Student: The target is the Streptomyces killer toxin-like beta/gamma crystallin domain-containing protein from Sordariomycetes.

Target sequence: MVRITAASVLAVAATYLQSVSAIKEIDLFSCFGDTQVGINKYFSLGTRAPTDSRVIFRCWADAGETNIDVGNVVTYNSGNNAGFLEYEPGDGWLYRHNFGKNVWNNTRNGKGWGAVVKIHIN

Starting minibinder: MSEKELEKKIKKFEKGFKKNFPYFMKHLKKKVKKFVKSLKEGKDPEEVEEDLEDIIAHIKAYTDYILEQLEYLLEEKAKQ

Backbone model:
């Protein structure tokens, strides 16, 4: 409810001011509202903490690379973007997963991604 | 939010939904085909279960997205 308030605006503004590579986080309302060539435009991560009943989405626009700290990632949607993400599933190792366009809700074969610590959009 | 701003948001949601629902369904169909193929090929139960979990996650993610947008619109309407 309150998540679509001043906090959302501040998060977008902070992303704009800090971006070196143009990639920026965008608000959830815009996340799946735009399409390009019949494919969702934006990259997104879906998270679900053990105590939550609902998946929460965070979405990024534009090409570039950014370090992040997003835990409890259960899926991603590449949209009309190719690139990679780096993740820590909890076994003590960091992995890189490459993705192509038009991948929706890849769950790493039902296991989830753990923490995603970097995304790169070509 | 003003009535005009809310009306624009509603139209944006309707336009977006018209475009993203076929995209969601295309992926759902692909995932169902993969699950059925895994079942017919007699793959290990764990692999078949993983394909099913992918379908479940796909449906849940899309429904949660739609619900969040609808709840937002309802809340904004209630403020008027």
């Amino acid at each position: 409810m309150v998540r679509i308030t001043a906090a959302s605006v501040l998060a977008v503004a902070a992303t704009y001011l800090q971006s070196v590579s143009a990639i920026k986080e965008i608000d959830l309302f815009s996340c799946f509202g735009d399409t390009q060539v019949g494919i969702n435009k934006y990259f997104s991560l879906g998270t679900r903490a053990p105590t939550d009943s609902r998946v929460i989405f965070r979405c990024w626009a534009d090409a570039g690379e950014t370090n992040i700290d997003v835990g409890n990632v259960v899926t991603y949607n590449s949209g009309n973007n190719a690139g990679f993400l780096e993740y820590e599933p909890g076994d003590g190792w960091l992995y890189r997963h490459n993705f192509g366009k038009n991948v929706w809700n890849n769950t790493r074969n039902g296991k989830g991604w753990g923490a995603v610590v970097k995304i790169h959009i070509n | 939010m003003s009535e005009k701003e809310l009306e624009k948001k509603i139209k944006k949601f309707e336009k977006g939904f018209k475009k993203n629902f076929p995209y969601f369904m295309k992926h759902l169909k692909k995932k169902v085909k993969k699950f059925v193929k895994s079942l017919k090929e007699g793959k290990d139960p764990e692999e078949v279960e993983e394909d099913l979990e992918d379908i479940i996650a796909h449906i849940k993610a899309y429904t949660d997205y739609i619900l969040e947008q609808l709840e937002y619109l309802l809340e904004e309407k209630a403020k008027q």

Tutor: All the structures and binding outcomes here are predicted from models of the complex, not measured.

Student: What happens with Glu50 to Thr and Asp64 to Phe, in the binder's second helix?

Tutor: Affinity is expected to fall, and no reliable pose emerges. Glu50 only grazes the target, but Asp64 lies against target Arg54 and hydrogen-bonds to the Val55 backbone. Phenylalanine's side chain cannot make that bond, a plausible cost.

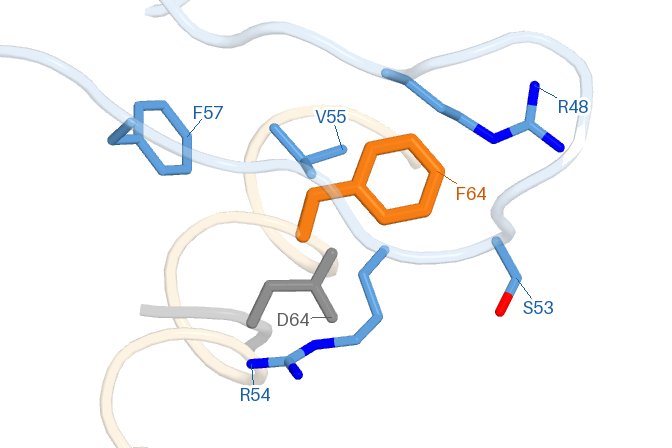
Asp64 to Phe near target Arg54 and Val55, with the old side chain gray, the new one orange and target residues blue. The close-ups each come from a single predicted structure, whose polar contacts are dashed; the text counts only contacts that most of the models share.

Student: And Lys31 to Leu in the first helix, with Glu68 to Ile in the second?

Tutor: This is expected to reduce affinity, again leaving the pose uncertain. Lys31 hydrogen-bonds to the backbone of target Trp104, which leucine's side chain cannot do, and Glu68 rests on target Leu28. Either loss could matter.

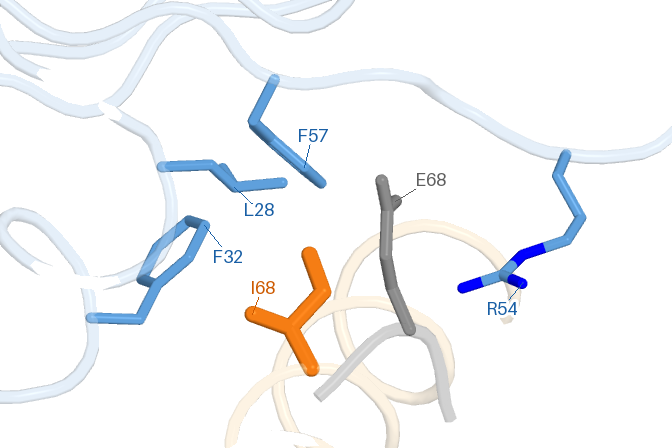
Glu68 to Ile beside target Leu28 and Phe32.

Student: What about Lys12 to Asn in the first helix and Tyr65 to Ile in the second?

Tutor: Predicted affinity hardly changes, so the starting design stays our template. Residue 12 only brushes the target either way. Ile65 still touches target Phe32 and Phe57, and binder Gln69 takes over tyrosine's hydrogen bond to the Phe32 backbone, perhaps compensating.

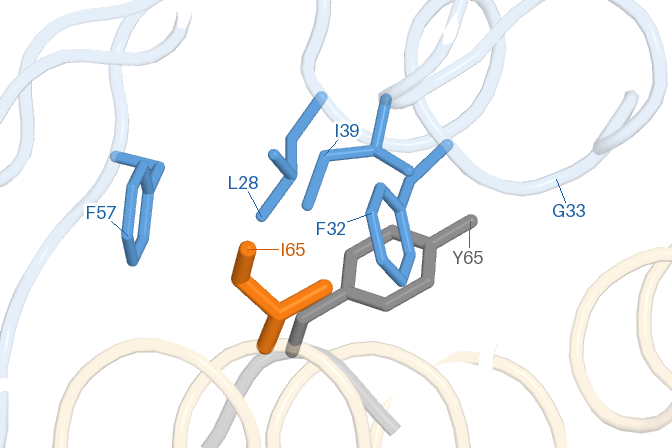
Tyr65 to Ile near target Phe32 and Phe57.

Student: Glu50 to Asp and Ala57 to Leu, both in the second helix?

Tutor: They are expected to enhance affinity greatly, and this mutant becomes the template. Ala57 scarcely reaches target Thr107, whereas leucine packs against target Val74 and Asn106, probably filling spare room. Asp50 meets target Gly110, and the first helix gains contacts with target Phe29 and Phe32. The two mutations' contributions cannot be separated.

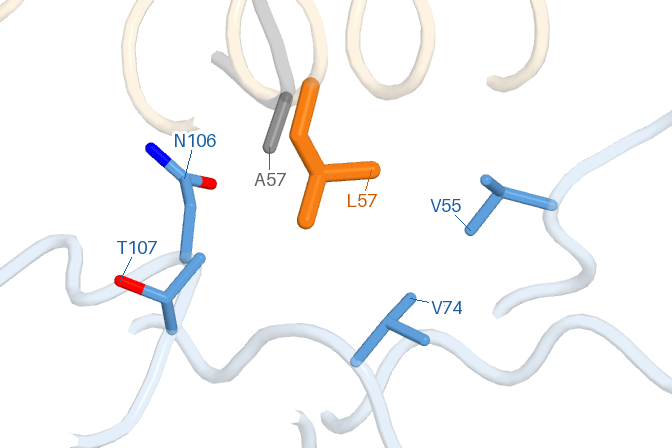
Ala57 to Leu beside target Val74 and Asn106.

Student: Further along that helix, Ala61 to Lys and Tyr62 to Phe?

Tutor: A large drop in affinity is expected, with no dependable pose. Ala61 sits against target Val55 and Phe57, where a long, charged lysine may not fit. Tyr62, touching target Phe32 and Trp104, also loses its hydroxyl.

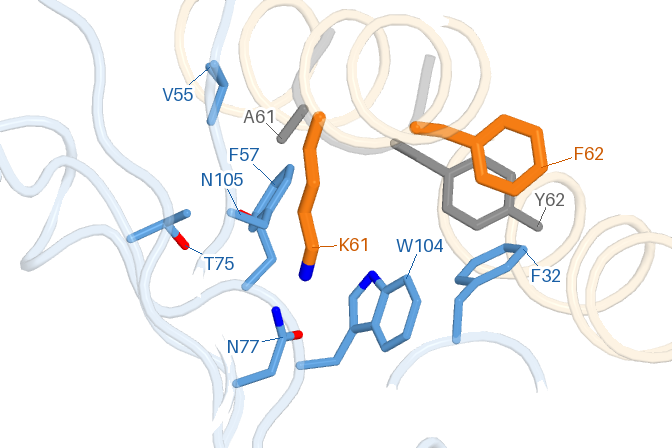
Ala61 to Lys and Tyr62 to Phe among target Phe32, Val55, Phe57 and Trp104.

Student: His27 to Trp in the first helix, with Gln69 to Phe in the second?

Tutor: That pair is expected to reduce affinity sharply. His27 hydrogen-bonds to target Asn102 and touches Val103 and Trp104, while tryptophan keeps only Trp104. Gln69 contacts target Leu28, Phe29 and Phe32, while phenylalanine keeps only Phe29. The binder shifts, suggesting that the larger rings fit poorly.

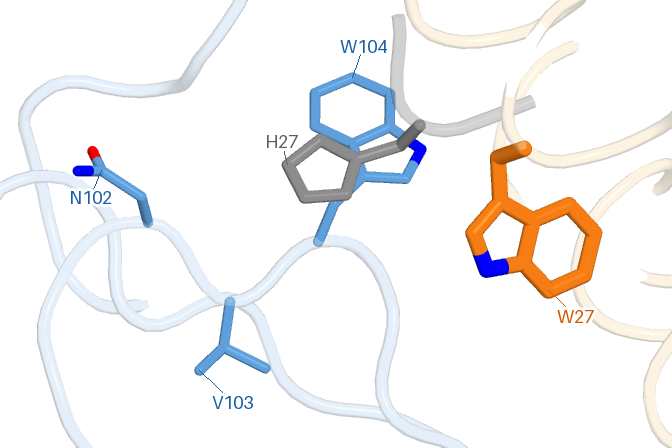
His27 to Trp beside target Asn102, Val103 and Trp104.

Student: How do Asp50 to Ser and Asp54 to Leu fare, in the second helix?

Tutor: Expected affinity is much lower, and the binder's placement becomes uncertain. Asp50 touches target Gly110, and Asp54 hydrogen-bonds to target Asn106. Leucine cannot replace that bond, and removing both negative charges near target Lys111 may also hurt.

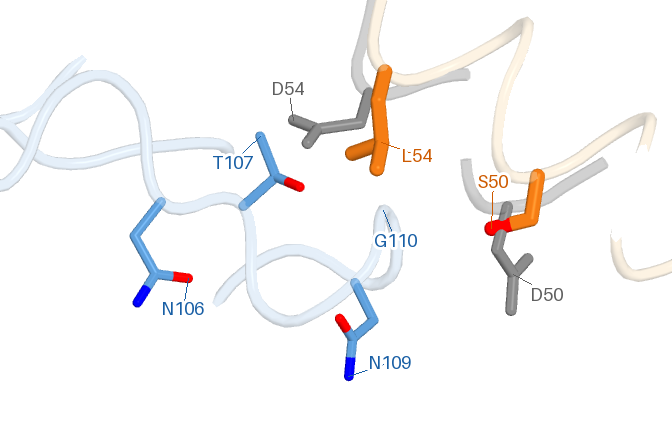
Asp54 to Leu and Asp50 to Ser near target Asn106 and Gly110.

Student: Suppose Tyr65 to Ile comes with Phe24 to Thr, in the first helix?

Tutor: This combination is expected to reduce affinity. Thr24 still touches target Trp104, though with a smaller side chain. Ile65 loses target Leu28 and the Phe32 backbone bond, and the pose shifts, taking binder Phe13 and Phe17 off Phe32. Ile65 was tolerated earlier, so Thr24 or the changed template may be responsible.

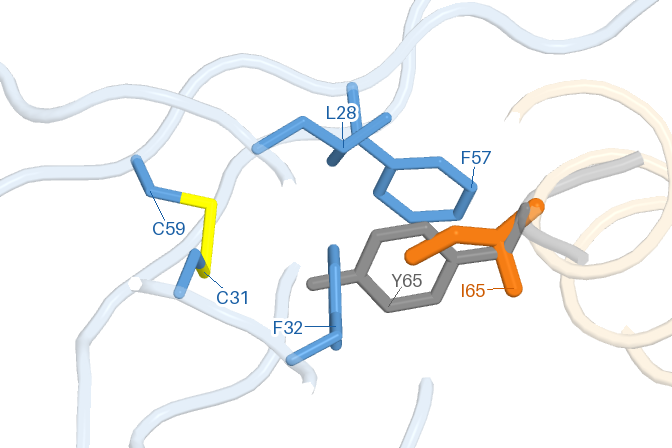
Tyr65 to Ile among target Leu28, Phe32 and Phe57.

Student: Lys12 to Asp and Glu68 to Arg, reversing two charges?

Tutor: Affinity is expected to stay about level. Asp12 gives up lysine's contact with target Phe29 and salt bridge to Asp34. Arg68 keeps target Leu28 and adds Phe32. As the binder shifts, its Asp50 pairs with target Lys111, so gains may offset losses.

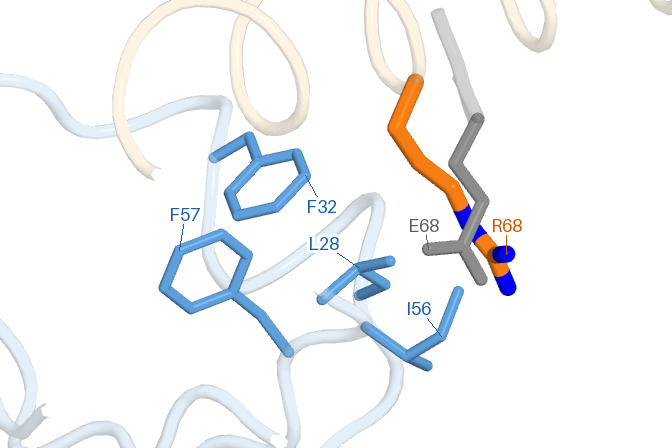
Glu68 to Arg near target Leu28 and Phe32.

Student: And Glu71 to Tyr with Tyr72 to His, late in the second helix?

Tutor: These leave predicted affinity essentially unchanged. Tyr71 loses glutamate's salt bridge to target Arg54, which therefore seems dispensable. His72 keeps a ring against target Phe29.

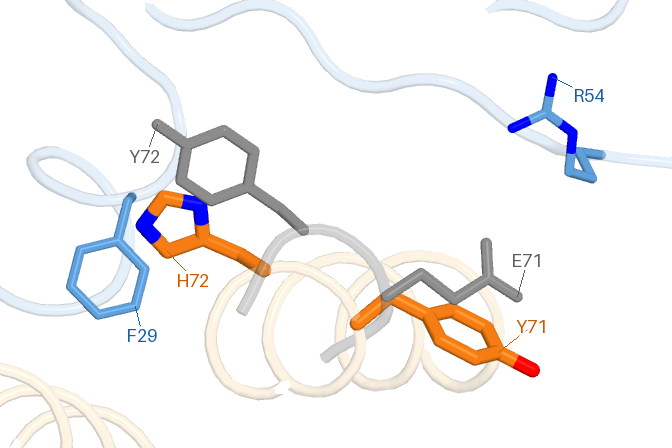
Glu71 to Tyr and Tyr72 to His near target Arg54 and Phe29.

Student: What of Tyr65 to Leu with Gln69 to Asn?

Tutor: Together they are expected to enhance affinity, giving a new template. Leu65 loses the backbone hydrogen bond but keeps target Leu28, Phe32 and Phe57 and adds Ile39. Asn69 lets go of Leu28 and retains Phe29 and Phe32. Leucine's shape may suit this hydrophobic patch, though either mutation could be responsible.

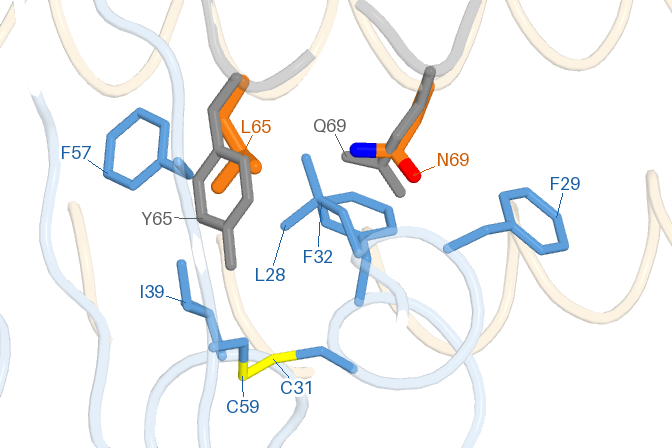
Tyr65 to Leu and Gln69 to Asn among target Leu28, Phe29, Phe32, Ile39 and Phe57.

Student: Asn20 to Tyr in the first helix, alongside Asp64 to Phe?

Tutor: The prediction is reduced affinity. Tyr20 keeps target Phe32 and adds Asn40 and Trp104. Phe64 touches target Ser53, Arg54 and Val55 but lacks aspartate's backbone bond, and binder Lys60 leaves target Arg48. The added packing may not repay these losses.

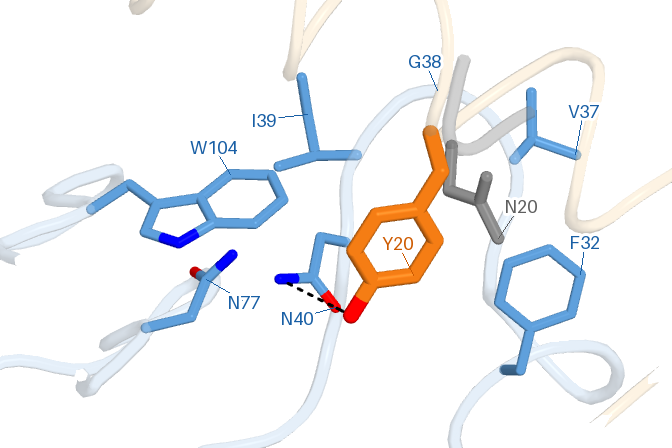
Asn20 to Tyr near target Phe32, Asn40 and Trp104.

Student: Glu46 to Lys and Tyr72 to Gln, at opposite ends of the second helix?

Tutor: Affinity is expected to decline. Residue 46 goes from no lasting contact to grazing target Asn109. Gln72 still touches target Phe29, so the contacts explain little, though a ring like tyrosine or histidine may pack better there.

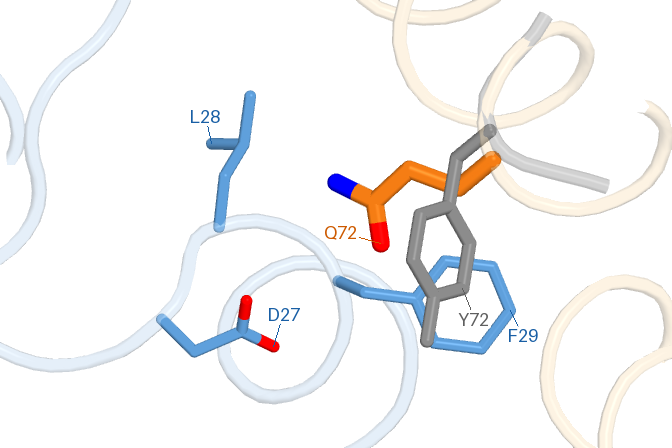
Tyr72 to Gln beside target Phe29.

Student: Lys12 to Gln with Tyr72 to Gly?

Tutor: This mutant is expected to reduce affinity too. Gln12 keeps target Gly33 but loses Phe29 and the Asp34 salt bridge. Gly72 and binder Asn69 also lose Phe29. Uncovering that ring is a likely cost, and glycine may loosen the helix.

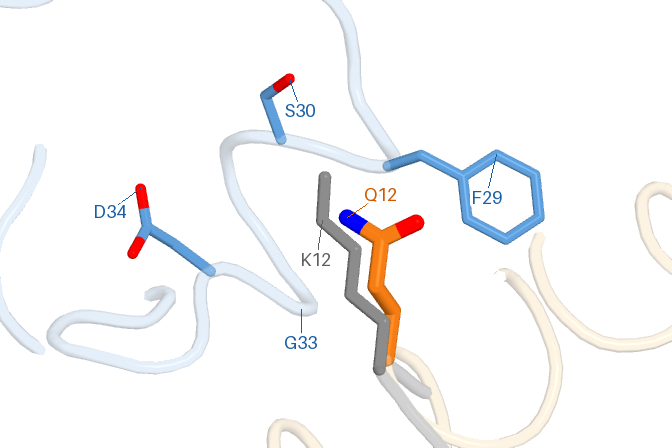
Lys12 to Gln near target Phe29, Gly33 and Asp34.

Student: His58 to Gly and Asp64 to Gln, in the second helix?

Tutor: Expect a steep loss of affinity. His58 packs against target Trp104, whereas glycine merely brushes Asn105. Gln64 stays beside target Arg54 and Val55 without the backbone bond. Binder Tyr23 also loses target Asn40 and Asn77, so the damage appears to spread.

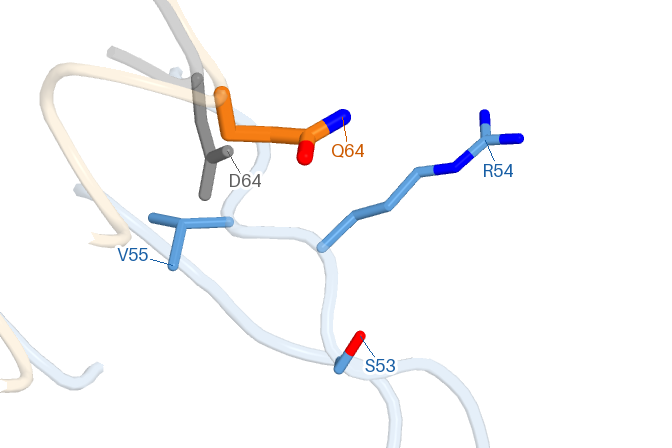
Asp64 to Gln beside target Ser53, Arg54 and Val55.

Student: Lys19 to Gly in the first helix, and Leu57 to Met?

Tutor: They are expected to enhance affinity, and both carry forward. Lys19 leans on target Gln36, whereas Gly19 makes a backbone-to-backbone hydrogen bond with target Gly38, perhaps because the chains can approach more closely. Met57 keeps target Val74 and Asn106 but loses Thr107. Neither mutation can be credited alone.

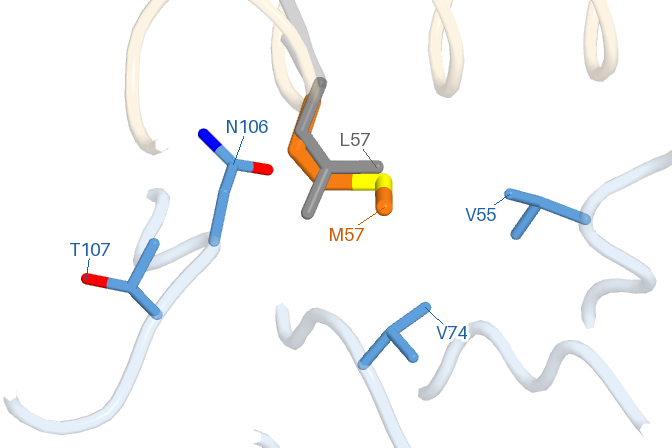
Leu57 to Met near target Val74 and Asn106.

Student: Which design comes out best overall?

Tutor: That last mutant, with Gly19, Asp50, Met57, Leu65 and Asn69. Its modeled interface is confident, and its predicted affinity is far above the starting design's.

Final sequence: MSEKELEKKIKKFEKGFKGNFPYFMKHLKKKVKKFVKSLKEGKDPEEVEDDLEDIIMHIKAYTDLILENLEYLLEEKAKQ

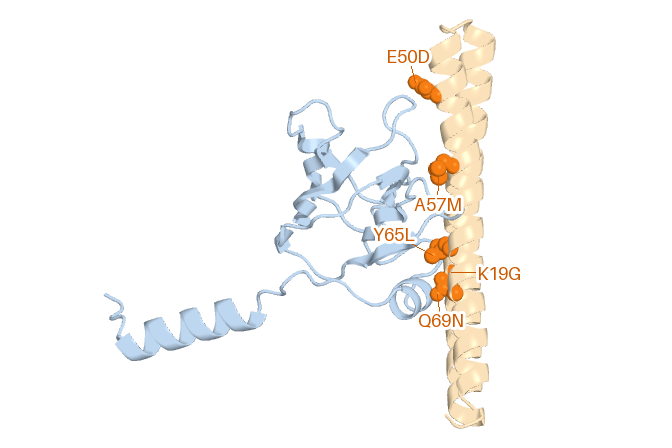
The final complex, with the target pale blue, the binder pale orange and side chains that differ from the start as orange spheres.

Student: So what does this target want from a binder?

Tutor: The predictions favor covering its Leu28, Phe29, Phe32 and Phe57 with binder Phe13, Phe17, Leu65, a small Ala61, a compact Asn69 and a ring at 72. They favor surrounding target Trp104 with binder Tyr23, Phe24, His27, His58 and Tyr62, and reaching target Val74 with leucine or methionine at 57.

They also favor hydrogen bonds from binder Gly19, Lys31 and Asp64 to the target backbone, and from Asp54 to target Asn106. Binder positions 12, 68 and 71 look more tolerant.

They argue against bulkier rings at 27 and 69, lysine at 61, glycine at 58 or 72, and replacing Asp54 or Asp64. Since every mutant carries two mutations, each single-position lesson remains an inference.